# Mutations in a minibinder against a bacterial DUF4160 domain-containing protein

The target was a DUF4160 domain-containing protein from bacteria.

Target sequence: MPAITRFRGLNIGIYTADHRPAHVHVEGAGLLIVFYLNCWTGPVAIRESYGANSKTEKQVANFLNENLQLLCTAWENFHGDPT

Starting binder sequence: MSLAEGLLARIFFNPGKSPKKLINIIKIIALMAMNFAKYEDAKDDKKEYKKDLKELKKDLKEYMKSPEADDDTKKMAKKAIKAIDEALKALDKQ

Structure prediction before any mutation:
Amino acid sequence: MPAITRFRGLNIGIYTADHRPAHVHVEGAGLLIVFYLNCWTGPVAIRESYGANSKTEKQVANFLNENLQLLCTAWENFHGDPT
Amino acid sequence: MSLAEGLLARIFFNPGKSPKKLINIIKIIALMAMNFAKYEDAKDDKKEYKKDLKELKKDLKEYMKSPEADDDTKKMAKKAIKAIDEALKALDKQ
């Protein structure tokens, strides 16, 4: 999985063999979170979360929401319609 | 795991795939680095991000010199390089 950005030591990426609805994987530091992007309006929503506390989940979600348009555009370039 | 290694291999070693989508992804990575630079939380992350952006810039320049690059993809690569340069400057403000 190529990471498309980073946040506080975590890699955030889009798998090339995925399908709708648009989502990103957040990995590192012993944790894994999968967020639905809910393109194009957001907000992002957790699909799965392992090893992360609520504070980390909120911090990552805030970062993803700030970058939502770019993340949805990246997913669209990989997979087409993100909805 | 490097941001650059998987994406650029796909540009050069996956014939039949449009390089335009991958060049757009590289530009998006650079634009997101501008947003990342605002946080200033993780010194190791900055170092790794700068390394990856420099590799992406090198490979875009190499692509632009290749016979496979047309006028459209050269223009897109120039825009992506400009975004990388801006991101590198933002990351260097530490």
């Amino acid at each position: 999985m190529p990471a498309i950005t980073r946040f506080r030591g975590l890699n955030i990426g889009i798998y090339t063999a995925d399908h709708r609805p648009a989502h990103v994987h957040v990995e590192g530091a012993g944790l894994l979170i999968v967020f639905y992007l809910n393109c194009w309006t957001g907000p992002v929503a957790i699909r799965e979360s392992y090893g992360a506390n609520s504070k980390t989940e909120k911090q990552v979600a805030n970062f993803l929401n700030e970058n939502l348009q770019l993340l949805c555009t990246a997913w669209e370039n990989f997979h087409g319609d993100p909805t | 795991m490097s941001l650059a290694e998987g994406l650029l291999a796909r540009i050069f070693f996956n014939p039949g795939k449009s390089p335009k989508k991958l060049i757009n992804i590289i530009k998006i990575i650079a634009l997101m680095a501008m947003n990342f630079a605002k946080y200033e939380d993780a010194k190791d992350d900055k170092k790794e991000y700068k390394k990856d952006l420099k590799e992406l810039k090198k490979d875009l320049k190499e692509y632009m010199k290749s016979p496979e690059a047309d006028d459209d993809t050269k223009k897109m690569a120039k825009k992506a390089i400009k975004a990388i340069d801006e991101a590198l400057k933002a990351l260097d403000k530490q």

All structures and interface effects described here were computed, not measured.

## Trial 1: Glu48 to Ser

Mutating Glu48 to Ser in binder helix 3 had a neutral predicted effect, and the starting design remained the running best. The glutamate had only grazed target Arg6, whereas the serine rested against it. Despite the complementary charges, the acid appeared to contribute little.

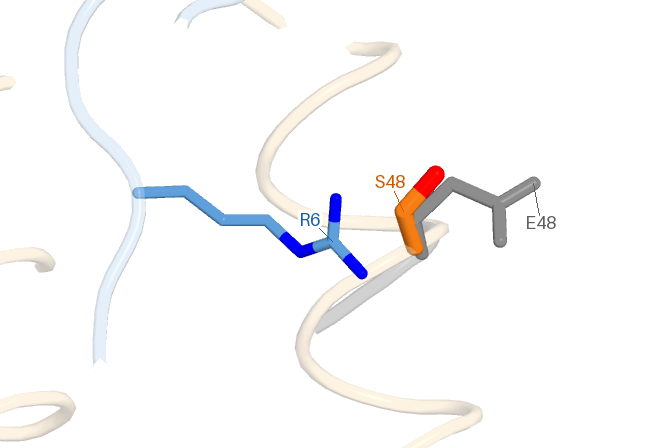
Binder Glu48 to Ser beside target Arg6, with the old side chain in gray, the new one in orange and the target in blue. Dashes in these pictures mark polar contacts in a single prediction; the description keeps to bonds found in a majority of the models.

## Trial 2: Met32 to Leu

For Met32 to Leu in binder helix 2, the predicted effect was strongly positive, and this variant became the running best. Leucine retained the methionine's contacts with target Thr5, Asn67, Leu70 and Leu71 and added Ile4. A branched, less flexible hydrophobic side chain probably fitted better into this site between a target strand and helix.

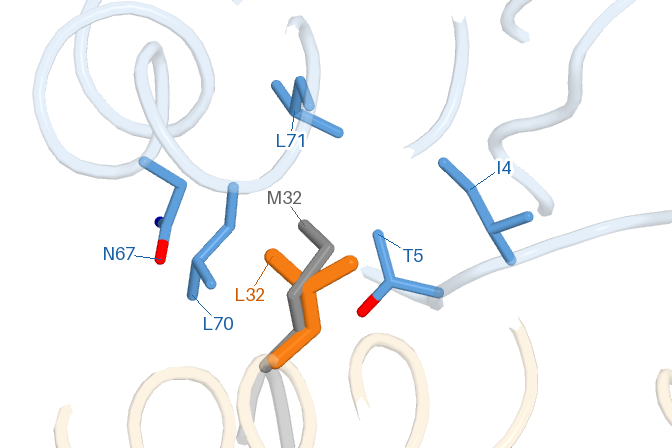
Binder Met32 to Leu among target Ile4, Thr5, Asn67, Leu70 and Leu71.

## Trial 3: Lys21 to Ser and Glu40 to Tyr

Lys21 to Ser in binder helix 2 was combined with Glu40 to Tyr in the following loop. The predicted effect was negative, and neither was kept. Position 21 remained marginally in contact with target Asn77. Glu40 had hydrogen-bonded to the backbone of target Arg8, whereas tyrosine found no stable partner. That loss was a plausible cause, although the mutations were not separated.

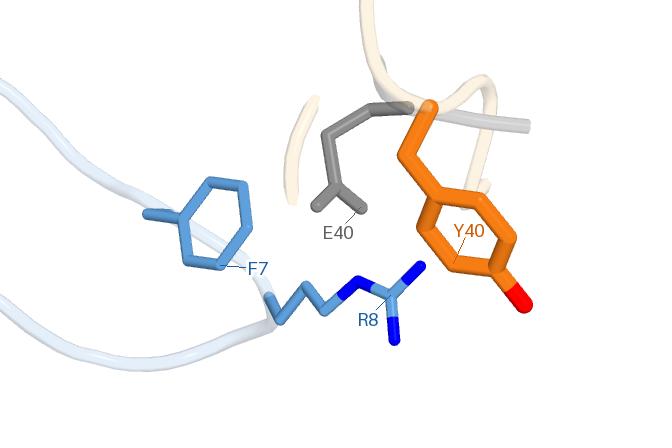
Binder Glu40 to Tyr near target Phe7 and Arg8.

## Trial 4: Ala42 to Leu and Tyr49 to Leu

Together, Ala42 to Leu in a binder loop and Tyr49 to Leu in helix 3 had a positive predicted effect, and both entered the running best. Alanine had made no lasting contact, but Leu42 reached target Phe7 and Arg8. Leu49 stayed against target Arg6 while giving up the tyrosine's hydrogen bond to Thr5. Among other shifts, binder Phe36 exchanged target Arg6 for Phe63. Added nonpolar contact may have outweighed the lost bond, but neither mutation could be credited alone.

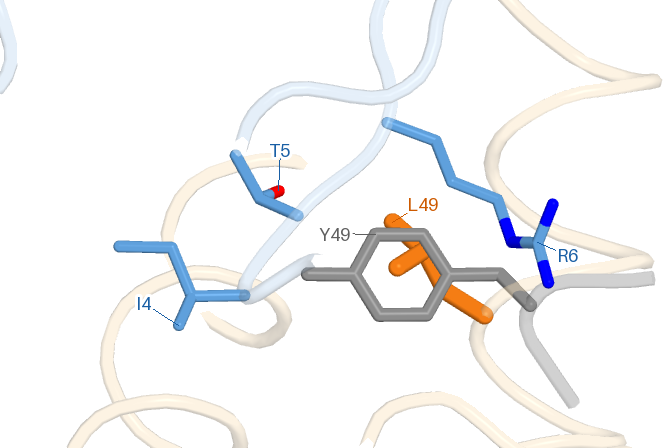
Binder Tyr49 to Leu beside target Ile4, Thr5 and Arg6.

## Trial 5: Lys21 to Trp and Leu49 to Phe

The predicted effect of Lys21 to Trp in binder helix 2 with Leu49 to Phe in helix 3 was strongly negative, so the running best stood. Tryptophan lay against target Phe78, which lysine had only brushed, and position 49 moved from target Arg6 to Thr5. Binder Asp45 lost target Phe7, while binder Arg10 gained target Thr16. One or both bulky rings may have disturbed the surrounding fit.

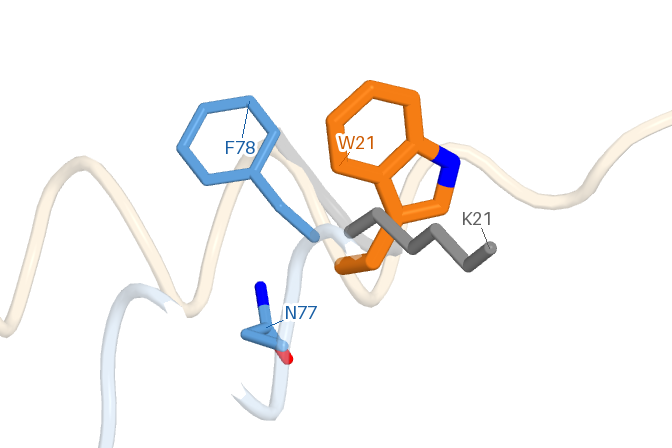
Binder Lys21 to Trp near target Asn77 and Phe78.

## Trial 6: Ile25 to Tyr and Asp45 to Ser

Pairing Ile25 to Tyr in binder helix 2 with Asp45 to Ser in helix 3 gave a strongly negative predicted effect, and both were discarded. Tyrosine kept target Ala74 and Phe78 but traded Asn77 for Ile4. Aspartate had contacted target Phe7 and hydrogen-bonded to the backbone of Arg8 and Gly9, whereas the shorter serine merely skimmed Arg6 and Gly9. Binder Leu42 and Leu49 also lost contacts. This suggested that Asp45 anchored the region, though the tyrosine may have shared the blame.

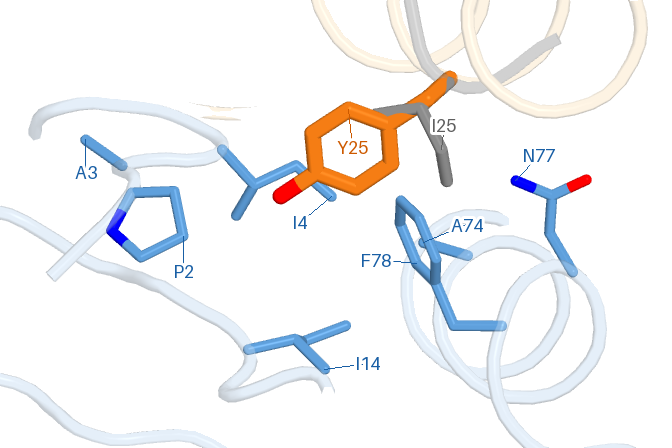
Binder Ile25 to Tyr with nearby target residues, including Ile4, Ala74, Asn77 and Phe78.

## Trial 7: Tyr39 to Ser

Tyr39 to Ser, in the binder loop after helix 2, had a strongly negative predicted effect and was not retained. Tyrosine had leaned on target Phe63 and hydrogen-bonded to Glu66, a pairing suited to a ring tipped with a hydroxyl. Serine maintained neither contact, presumably because it was too short.

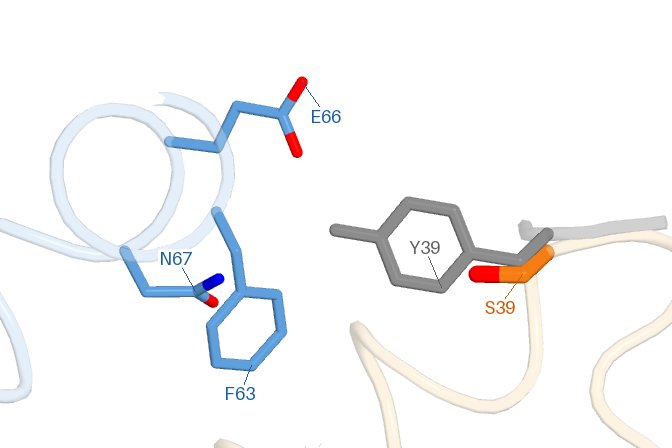
Binder Tyr39 to Ser facing target Phe63, Glu66 and Asn67.

## Trial 8: Asp52 to Ser

With Asp52 to Ser in binder helix 3, the predicted effect was negligible, leaving the running best unchanged. A salt bridge to target Arg6 disappeared, as did the contact between binder Leu49 and that arginine. The bridge therefore seemed dispensable, as charge pairs can be when water competes for them.

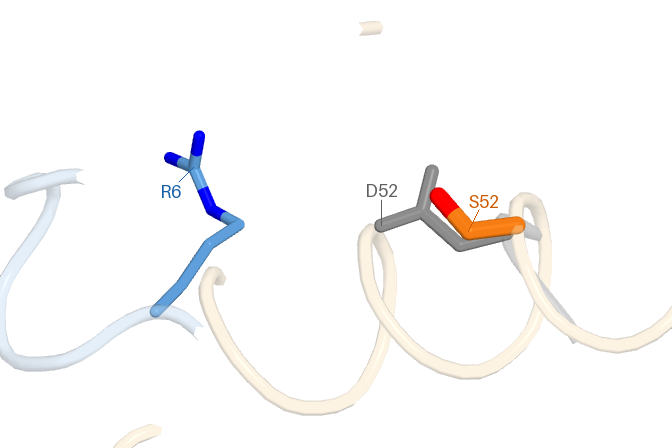
Binder Asp52 to Ser near target Arg6.

## Trial 9: Leu8 to Val and Tyr39 to Gln

Leu8 to Val in binder helix 1 accompanied Tyr39 to Gln in the loop after helix 2. Their predicted effect was strongly negative, and the pair was dropped. Neither residue at position 8 engaged the target consistently. Glutamine made only glancing contact with target Phe7, Phe63 and Glu66, without the tyrosine's hydrogen bond. Trial 7 pointed to the loss of Tyr39 as the likelier cause, although an effect of Val8 within the binder remained possible.

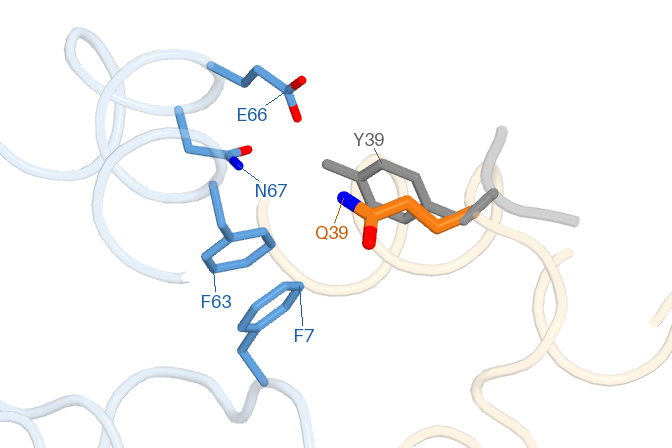
Binder Tyr39 to Gln among target Phe7, Phe63, Glu66 and Asn67.

## Trial 10: Tyr39 to Lys

Mutation of binder Tyr39 to Lys produced a negative predicted effect, and the running best kept its tyrosine. Lysine preserved contact with target Phe63 and replaced the hydrogen bond to Glu66 with a salt bridge. Reaching both partners may explain why it cost less than serine, while its flexible chain was probably an imperfect substitute for the ring.

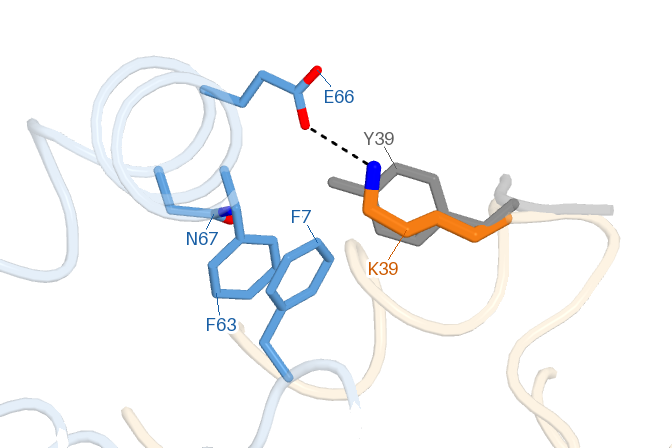
Binder Tyr39 to Lys among target Phe7, Phe63, Glu66 and Asn67.

## Trial 11: Ile29 to Leu

The predicted effect of Ile29 to Leu in binder helix 2 was strongly negative, and isoleucine was retained. Both isomers sat against target Ile4, so the contacts did not explain the result. The position of the side-chain branch may have mattered to the local fit.

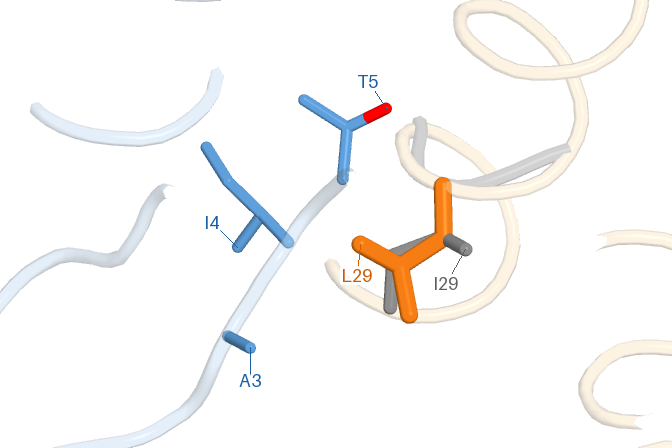
Binder Ile29 to Leu beside target Ala3, Ile4 and Thr5.

## Trial 12: Leu7 to Asp and Leu31 to Val

Leu7 to Asp in binder helix 1 and Leu31 to Val in helix 2 were jointly neutral in predicted effect and were not carried forward. Position 7 lost a faint contact with target Pro2, while valine, like leucine, met target Leu70. Binder Leu32 lost target Leu71 without evident cost. Neither mutated position seemed to require leucine.

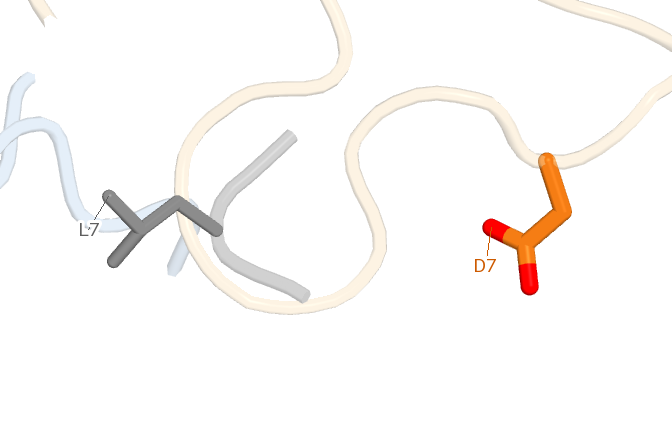
Binder Leu7 to Asp, with the old binder overlaid on the new pose and no target residue close enough to draw.

## Trial 13: Leu32 to Trp

Changing Leu32 to Trp in binder helix 2 had a strongly negative predicted effect, and the running best was unaltered. Leucine had nestled among target Ile4, Thr5, Asn67, Leu70 and Leu71. The tryptophan variant could not be placed reliably, so its contacts were uncertain. The indole was plausibly too large for a site that accommodated methionine and leucine.

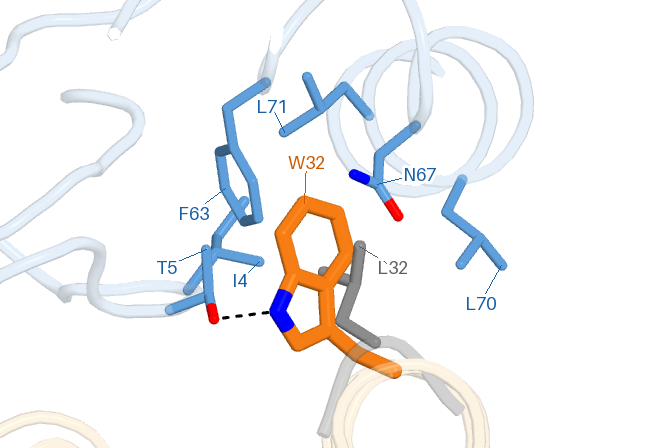
Binder Leu32 to Trp with target Ile4, Thr5, Phe63, Asn67, Leu70 and Leu71.

## Trial 14: Leu31 to Glu and Phe36 to Leu

When Leu31 to Glu and Phe36 to Leu were combined in binder helix 2, the predicted effect was positive, giving a new running best. The positions kept their respective target partners, Leu70 and Phe63. Nearby, binder Tyr39 gained target Phe7, and binder Asp45 took over from Asp52 in forming a salt bridge with target Arg6, while binder Ile25 lost target Ala74. The pair may have let the neighboring loop and helix 3 settle more favorably, but their separate contributions were unresolved.

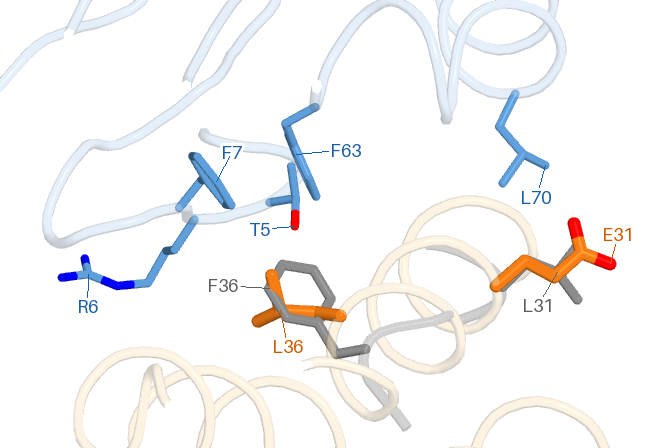
Binder Leu31 to Glu and Phe36 to Leu with target Thr5, Arg6, Phe7, Phe63 and Leu70.

## Trial 15: Lys21 to Arg and Asp70 to Ser

Lys21 to Arg in binder helix 2, together with Asp70 to Ser in a binder loop, had no appreciable predicted effect, and neither was adopted. Where lysine had grazed target Asn77, arginine hydrogen-bonded to the backbone of Asn77 and Phe78. Binder position 70 stayed disengaged. The new bonds may have done little more than replace bonds to water.

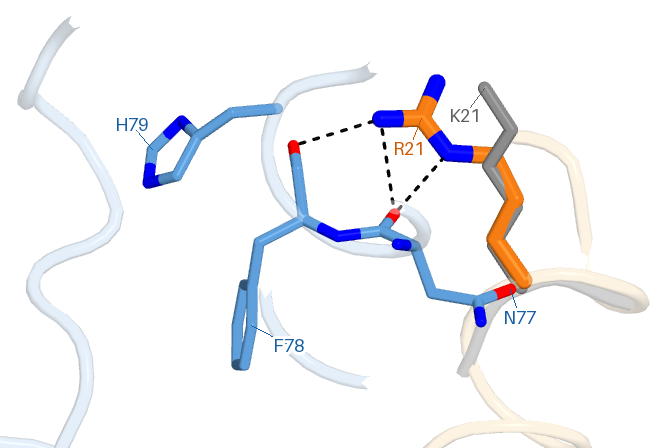
Binder Lys21 to Arg near target Asn77, Phe78 and His79.

## Trial 16: Leu3 to Arg and Asp41 to Ser

For the binder loop mutations Leu3 to Arg and Asp41 to Ser, the predicted effect was neutral, and the running best stood. Leucine had contacted target Ala3 and Ile4, and aspartate had formed a salt bridge with target Arg8. Neither replacement held a persistent contact, suggesting that these interactions were not essential.

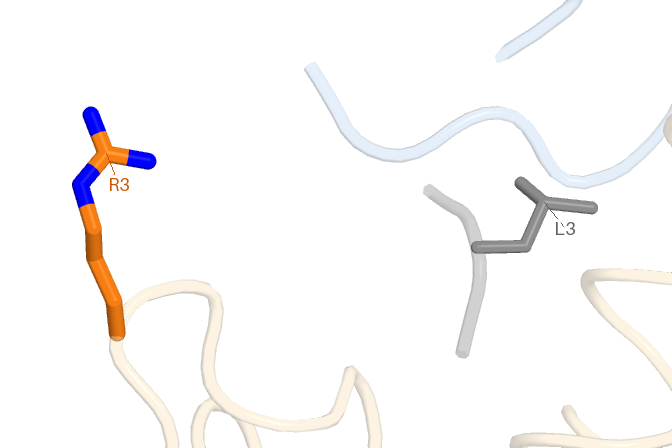
Binder Leu3 to Arg, with the old binder overlaid on the new pose and no target residue near enough to show.

## The final design

The best design overall carried Leu31 to Glu, Met32 to Leu, Phe36 to Leu, Ala42 to Leu and Tyr49 to Leu. Relative to the start, their combined predicted effect was strongly positive, and the interface was modelled with confidence.

Final binder sequence: MSLAEGLLARIFFNPGKSPKKLINIIKIIAELAMNLAKYEDLKDDKKELKKDLKELKKDLKEYMKSPEADDDTKKMAKKAIKAIDEALKALDKQ

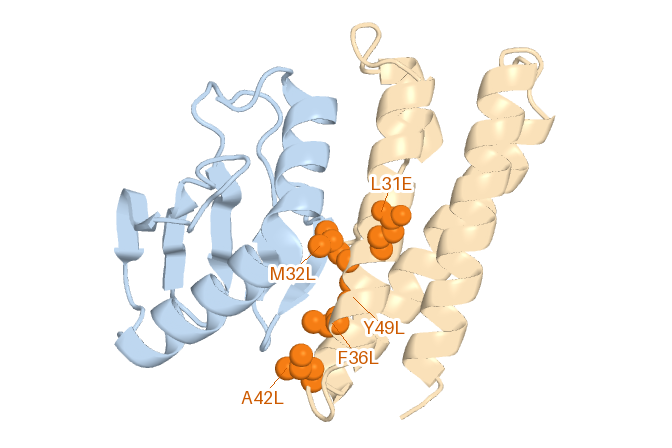
The final complex, with the target in pale blue, the binder in pale orange and the mutated side chains as orange spheres.

## What the predictions favored for this target

The predictions favored a closely fitted aliphatic face on binder helix 2. The clearest preferences were leucine at position 32, between target Ile4 and Leu70, and isoleucine at 29, against target Ile4. Binder Ile25 and Ile28 extended this face along the target helix toward Phe78. At binder position 39, tyrosine outperformed every replacement tried, probably by offering both a ring to target Phe63 and a hydroxyl to Glu66.

Evidence from paired mutations was less direct. It supported aspartate at binder position 45, bonded to the backbone of target Arg8 and Gly9, along with leucines at binder positions 36, 42 and 49, while position 31 accepted varied side chains. The salt bridges from binder Asp41 and Asp52 appeared optional, and extra hydrogen bonds from position 21 brought no evident gain.

The changes to avoid in the binder were tryptophan at 32, leucine at 29 and loss of the tyrosine at 39. Variants that introduced aromatic residues at 21, 25, 40 or 49 were also disfavored, although each carried a second mutation.